# Side-chain changes in a minibinder for a DUF1425 protein

The target is a DUF1425 domain-containing protein from Rhodospirillales, possibly just one domain of it. The site is a patch of proline-rich loops and neighbouring strand residues, faced by two helices of a 66-residue minibinder.

Target sequence: MIAIGLGLGLTACAPVPPPPAPPPTDPRVFILPDVPITADAPAVSTQAGLLRVTVRLVNRTPMDIPVVATTDWADAQGRPIRSTVSAPRRLTVPRFGDAVVDSVAPRATAAAFRVRVEFDPAAP

Starting binder: NLAGYIKFILKRIMDNESDIRELIEYVLEQVPSYEAARAEFEEGLKGFSEKDKEKVLRLLEETHNQ

Structure prediction before any mutation:
């Protein structure tokens, strides 16, 4: 039964490193071109009848990156939902780490969102 | 977009030579050649003083030559 054993003994090749994952292309998250952060696909859920959006931001650089994340909401017809309480989120994505942006829609009529991430110009 | 990262970080670390060297080492790992790294730094340094430009470019050359 030499033929049975041959296939098993010859599979000792070193693992090939996987290619880098392509950046996310989800149009609902826009990271400005100069910001070397990537985002996972947004997680969408509901909280008390309101849309809730969670975005994980990943920093693979050796420097902490302070950012501002702004979530804009629109209704089912694409009309912007204005909110005086929808403040931009200021956060730092740690070096070689991640951070989470968590947003809740200001109205139950929100049906769409966009998250924009840029460098925080006011960071020390 | 590497140049934008360089500009943003340099604005915050210009007074810390050790941090500038760490940034330089990272950039040298991201591009295929010293010429590419220098081009990214020259682009990121637009708008900085000539003193700061010379400081960073000197450190870049020193780091490359080891």
């Amino acid at each position: 039964m030499i033929a049975i054993g041959l296939g098993l003994g010859l599979t000792a090749c070193a693992p090939v490193p996987p290619p880098p994952a392509p950046p996310p292309t989800d149009p609902r998250v826009f990271i400005l071109p100069d910001v070397p952060i990537t985002a996972d696909a947004p997680a969408v859920s509901t909280q008390a009848g309101l849309l809730r959006v969670t975005v994980r931001l990943v920093n693979r650089t050796p420097m902490d990156i302070p950012v501002v994340a702004t979530t804009d909401w629109a209704d089912a017809q694409g009309r912007p939902i204005r909110s005086t309480v929808s403040a931009p989120r200021r956060l730092t994505v740690p070096r070689f780490g991640d951070a989470v942006v968590d947003s809740v829609a200001p109205r139950a009529t929100a049906a769409a969102f966009r998250v924009r991430v840029e460098f925080d110009p006011a960071a020390p | 977009n590497l140049a934008g990262y360089i500009k943003f970080i340099l604005k915050r670390i210009m007074d810390n030579e050790s941090d500038i060297r760490e940034l330089i080492e990272y950039v040298l790992e991201q591009v295929p050649s010293y010429e590419a790294a220098r081009a990214e730094f020259e682009e990121g340094l637009k708008g900085f003083s000539e003193k700061d430009k010379e400081k960073v470019l000197r450190l870049l050359e020193e780091t490359h030559n080891q």

All structures and binding effects here are model predictions, not experimental findings. Each mutant is built on and compared with the reference, meaning the best design so far. Mutations are always in the binder, and the residues they contact belong to the target.

## Y to R at position 5, Y to S at position 26

Y5, on helix 1, lies against P36, T61 and I65 and hydrogen-bonds to T61. Y26, on helix 2, covers T61 and P62. This mutant's affinity probably sinks far below the reference, and it has no reliable placement. Two rings leave a largely nonpolar surface together, so neither loss can be singled out.

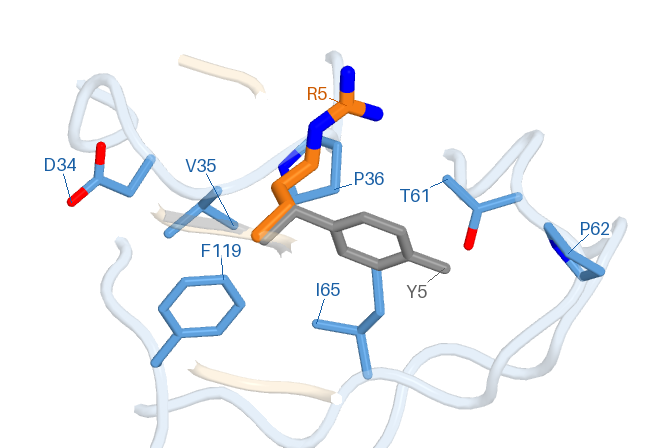
Y to R at position 5, overlaid on the reference pose near P36, T61 and I65, with the old side chain gray, the new one orange and target residues blue. Only one of the repeated predictions is pictured each time, with dashes for its possible hydrogen bonds; some don't hold up in repeat predictions, and the text doesn't count them.

## I to V at position 13

I13, on helix 1, only grazes M63. The affinity prediction points down, and the binding mode becomes uncertain. Valine is just one carbon smaller, and so marginal a contact does not explain the drop.

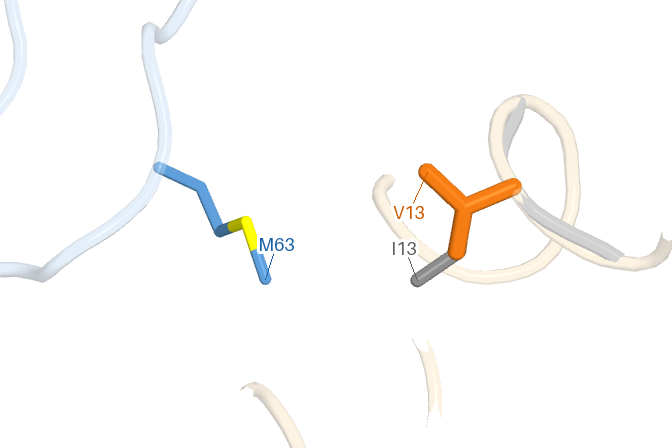
I to V at position 13, overlaid on the reference pose beside M63.

## Y to I at position 5

Y5 supplies a ring against P36, T61 and I65, plus the hydrogen bond to T61. Introduced into the reference, isoleucine produces a predicted loss in binding, with no dependable pose. Hydrophobicity alone seems insufficient: a branched side chain offers neither the flat face nor the hydroxyl.

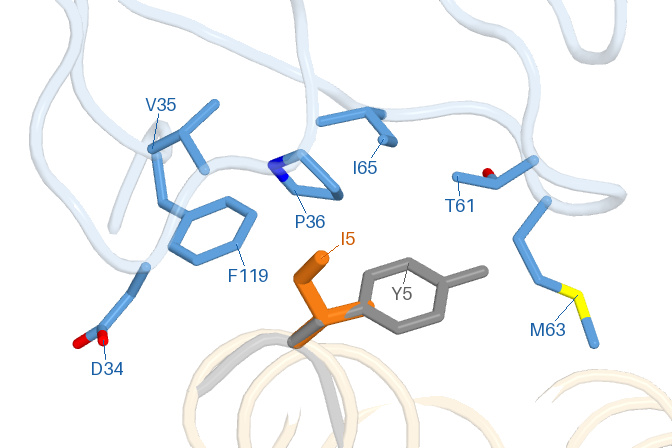
Y to I at position 5, overlaid on the reference pose near P36, T61 and I65.

## L to P at position 23, Y to M at position 26

On helix 2, L23 brushes M63 and Y26 rests on T61 and P62. The mutant's affinity probably falls far below the reference, and its position is unresolved. Proline may distort the helix, methionine may cover P62 poorly, or both.

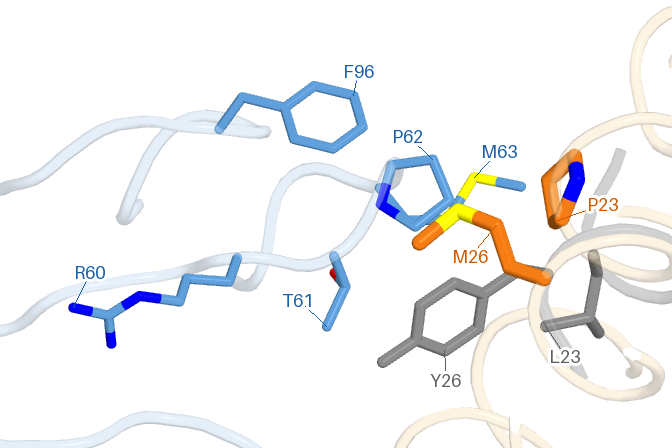
L to P at position 23 and Y to M at position 26, overlaid on the reference pose near T61, P62 and M63.

## R to M at position 12

R12, on helix 1, makes light contact with A123 and P124 at the target's C-terminal end. Predicted affinity is sharply down, with no trustworthy docking. Methionine keeps much of the length, so arginine's charged, hydrogen-bonding tip may matter more than the light contact suggests.

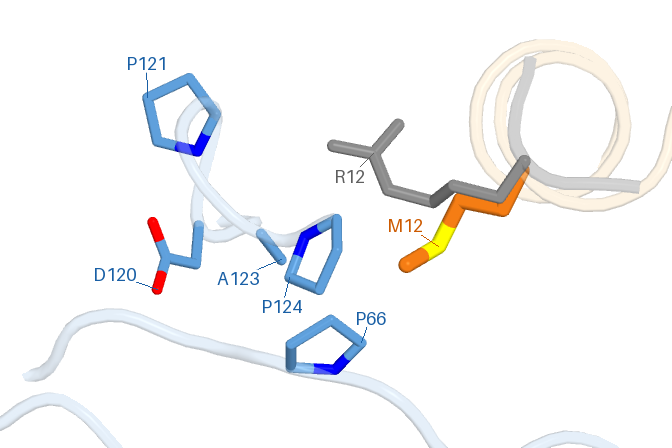
R to M at position 12, overlaid on the reference pose near A123 and P124.

## F to W at position 8

F8, on helix 1, sits against the strand residues P66 and F119. Tryptophan here produces a loss in modelled binding and leaves the pose in doubt. It is still aromatic, but its double ring may be too bulky for the space.

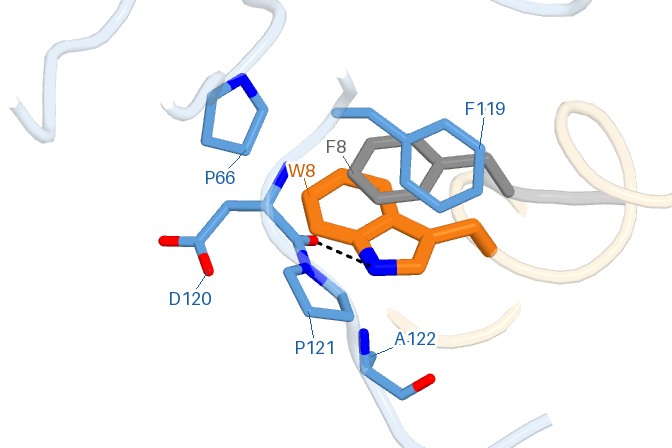
F to W at position 8, with P66, F119 and D120.

## I to K at position 9

I9, on helix 1, presses against M63. The lysine mutant's affinity probably drops far below the reference, and no convincing complex emerges. The likely cost is putting a charge against methionine's nonpolar side chain, which nearby D64 apparently cannot offset.

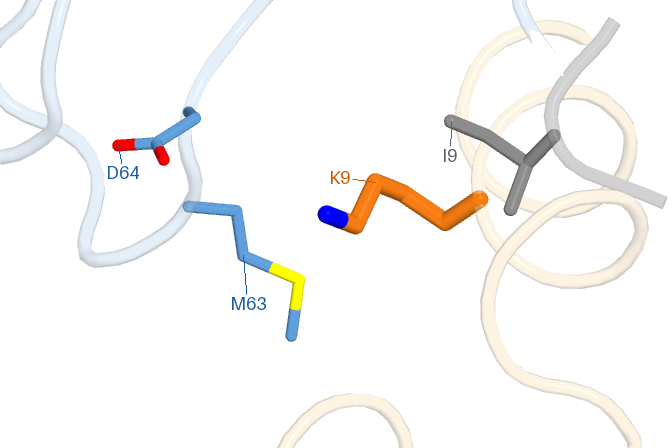
I to K at position 9, with M63 and D64.

## G to A at position 4, F to T at position 8

G4, on helix 1, just reaches D34 and F119, while F8 meets P66 and F119. The affinity prediction is steeply down, without a settled pose. Small, polar threonine probably leaves that patch uncovered, though alanine's share is unknown.

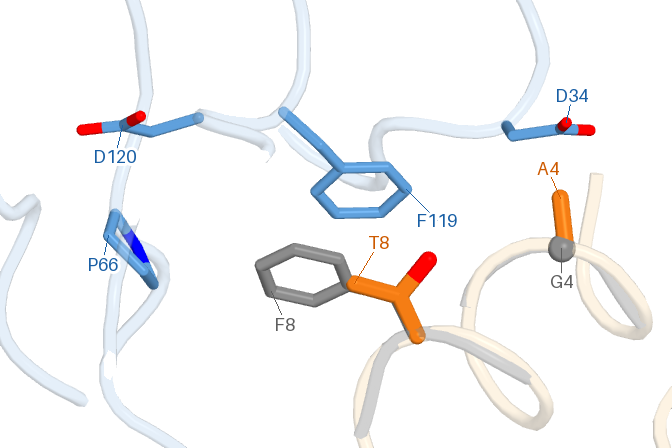
G to A at position 4 and F to T at position 8, overlaid on the reference pose near D34, P66 and F119.

## F to L at position 8

The reference holds a phenyl ring against P66 and F119. Leucine in its place produces a large predicted loss in binding and an uncertain placement. Proline and phenylalanine both pair well with aromatic rings, an interaction leucine cannot reproduce.

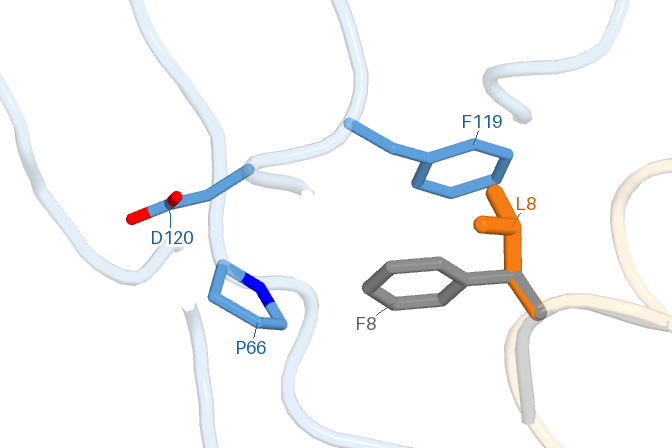
F to L at position 8, overlaid on the reference pose near P66 and F119.

## G to N at position 4

With no side chain, G4 has only a faint contact with D34 and F119. The mutant's affinity probably slips below the reference, and its pose is unreliable. Asparagine may bring a polar group into the interface without a good partner, though the contacts do not settle this.

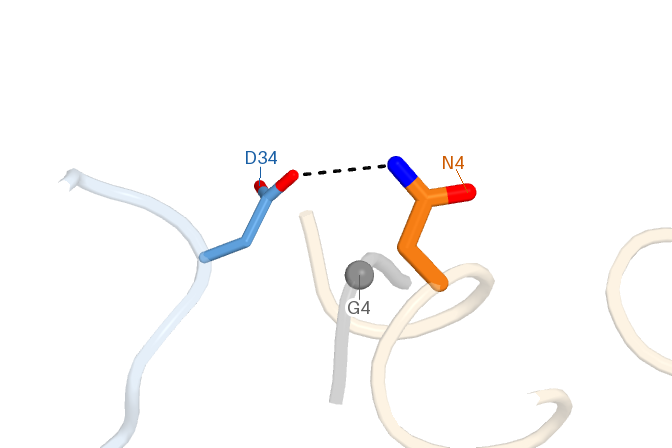
G to N at position 4, beside D34.

## F to M at position 8

Again the residue replaced is the ring covering P66 and F119. Predicted affinity goes far down, with no clear binding mode. Even a flexible hydrophobic chain seems unable to stand in. Tryptophan costs less than leucine or methionine, which suggests that a ring matters most and its size next.

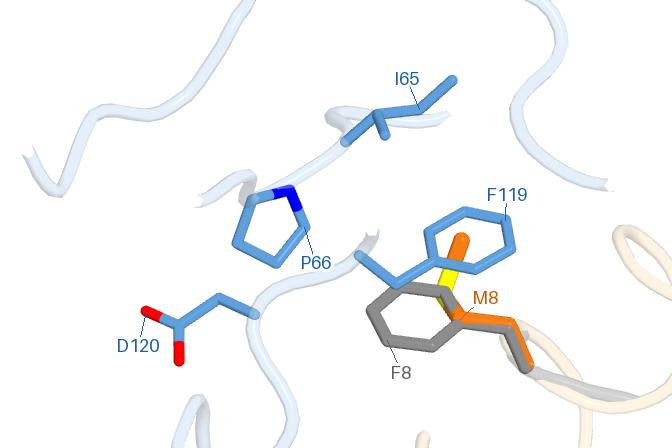
F to M at position 8, overlaid on the reference pose near I65, P66 and F119.

## I to F at position 13, Y to V at position 26

I13 skims M63, and Y26 lies over T61 and P62. Together these mutations produce a large loss in computed binding and no credible pose. Valine probably covers too little of the loop, but phenylalanine could also crowd the binder's own helices.

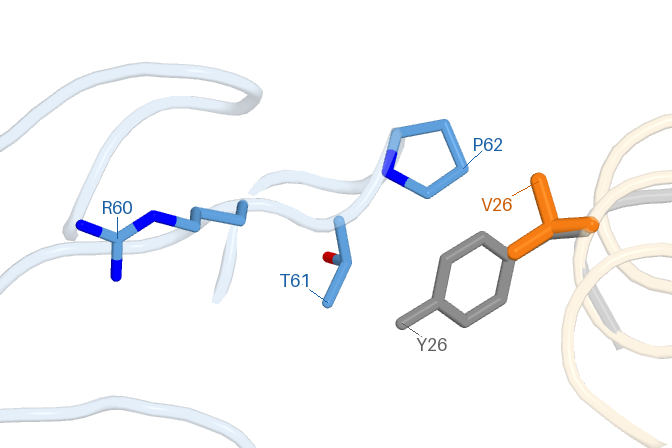
Y to V at position 26, overlaid on the reference pose near R60, T61 and P62.

## G to R at position 4, Y to F at position 5

G4 hardly reaches D34 and F119, while Y5 contacts P36, T61 and I65 and hydrogen-bonds to T61. This mutant's affinity probably rises far above the reference, and it becomes the new one.

R4 now lies against D34, a plausible charge match. F5 gives up T61 but keeps P36 and I65 and adds M63 and F119. Elsewhere, binder F8 gains D120, R12 hydrogen-bonds to the P121 backbone, and L23 settles onto M63, while E22 leaves P62 and M63. The hydroxyl at position 5 appears dispensable when the ring stays, but neither mutation can take the credit alone.

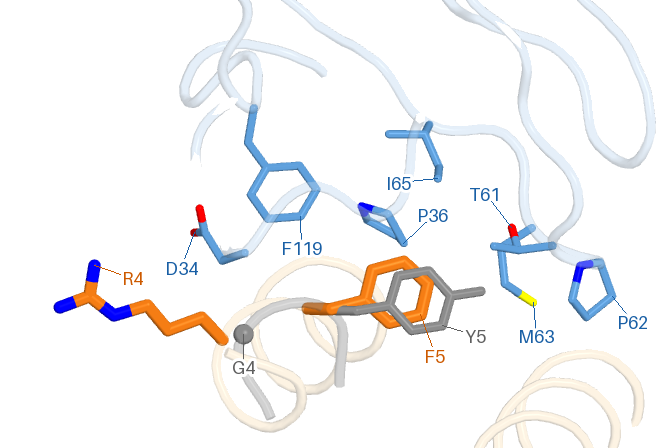
G to R at position 4 and Y to F at position 5, with D34, P36, M63, I65 and F119.

## Y to W at position 26

Y26 rests on the loop residues T61 and P62. The affinity prediction points up, and the mutation is carried forward. W26 has the same partners, so the gain plausibly comes from a broader ring covering them more fully.

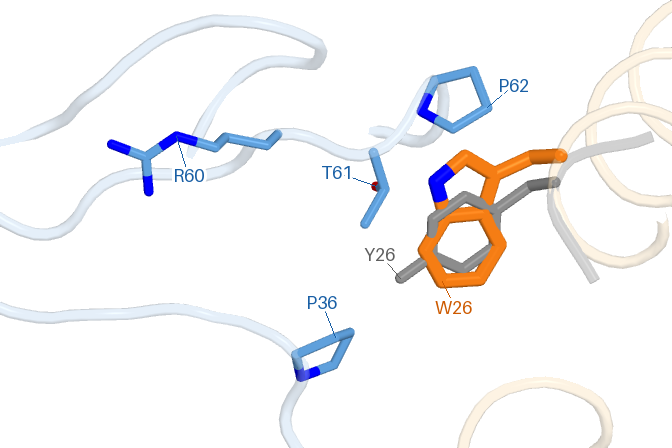
Y to W at position 26, with P36, R60, T61 and P62.

## N to S at position 1

N1, ahead of helix 1, touches D34 and forms a backbone-to-backbone hydrogen bond with P33. Introduced into the reference, serine produces a predicted gain in binding and is kept.

S1 only brushes D34, and binder R4 now hydrogen-bonds to the P33 backbone instead, while R12 loses a bond to the P124 backbone. A smaller first residue may leave R4 room to engage the loop.

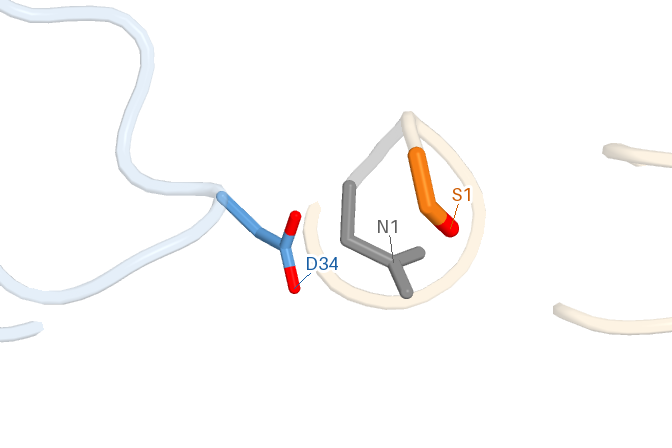
N to S at position 1, beside D34.

## S to D at position 1, R to K at position 12

S1 lightly touches D34. R12 lies on P124 and hydrogen-bonds to the backbone of P121 and A123. The mutant's affinity probably sinks far below the reference.

D1 contacts D34 and restores the backbone bond to P33, while binder R4 loses its own. K12 touches P66 and P124 and bonds to the backbone of A123 and P124, but not P121. Like charges meeting at D34 could be responsible, as could the loss of arginine's broad hydrogen-bonding tip.

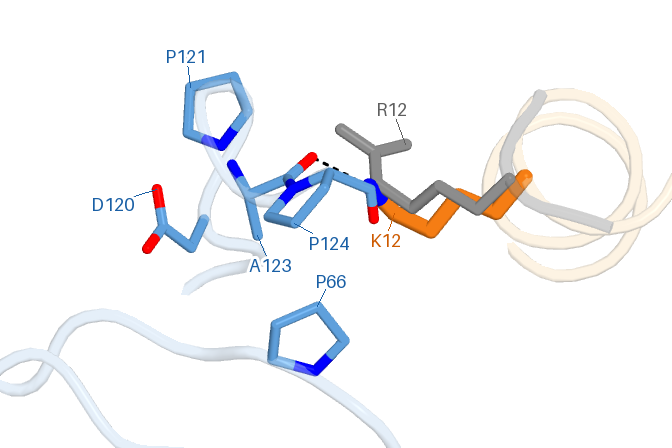
R to K at position 12, with P66, P121, A123 and P124.

## W to Q at position 26

W26 spreads over T61 and P62. Predicted affinity is sharply down, and the placement is no longer dependable. As a lone change, this supports the idea that the loop wants a broad ring, which a flexible polar side chain cannot supply.

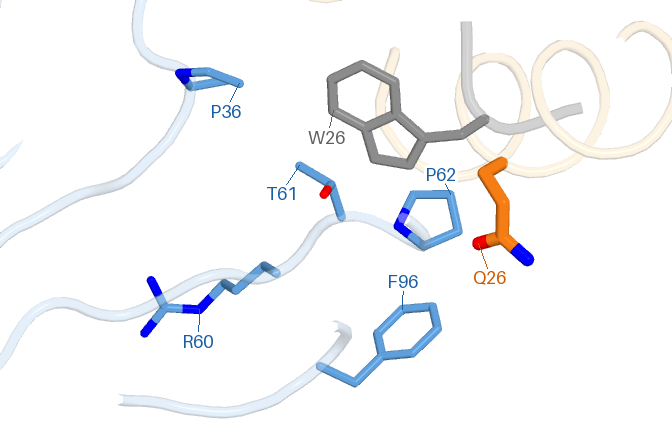
W to Q at position 26, with R60, T61 and P62.

## R to H at position 4, L to A at position 23

R4 contacts D34 and F119 and hydrogen-bonds to the P33 backbone, while L23 sits against M63. The pair produces a large predicted loss in binding, with the pose unresolved. Histidine is shorter and mostly neutral, and alanine probably leaves M63 more exposed; either could account for it.

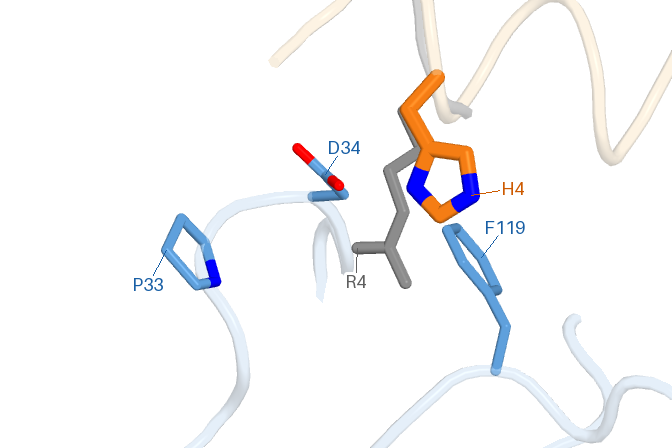
R to H at position 4, with P33, D34 and F119.

## What this target wants from a binder

The best design overall carries N to S at position 1, G to R at position 4, Y to F at position 5 and Y to W at position 26. It is predicted to bind far better than the start, with a confidently modelled interface.

Final binder: SLARFIKFILKRIMDNESDIRELIEWVLEQVPSYEAARAEFEEGLKGFSEKDKEKVLRLLEETHNQ

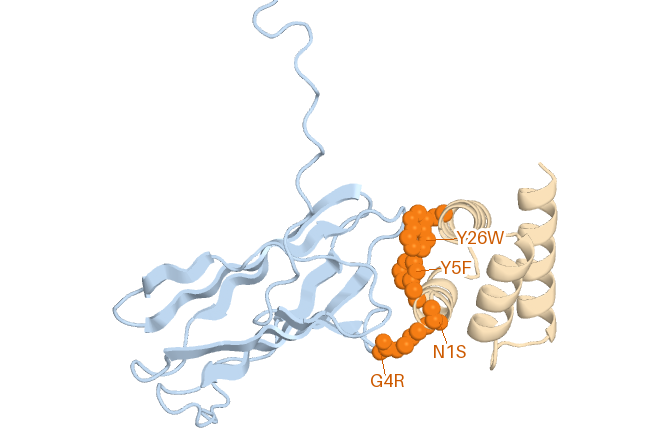
The whole final complex, target pale blue and binder pale orange, with side chains that differ from the start as orange spheres.

The predictions favor three aromatic anchors on the binder: F5 against target P36, T61, M63, I65 and F119; F8 against P66, F119 and D120; and W26 over T61 and P62. Nonpolar I9 and L23 flank target M63, and position 13 does best left as isoleucine.

At the edges, they favor long, positively charged hydrogen-bond donors. Binder R4 meets target D34 and the P33 backbone, and R12 reaches the backbone of P121 and A123. Small, neutral serine suits position 1.

They disfavor non-aromatic residues at positions 5, 8 and 26, tryptophan at 8, lysine at 9, asparagine at 4 and methionine at 12. Aspartate at 1, histidine at 4, lysine at 12, and proline or alanine at 23 also deserve caution, though each is seen only alongside another mutation.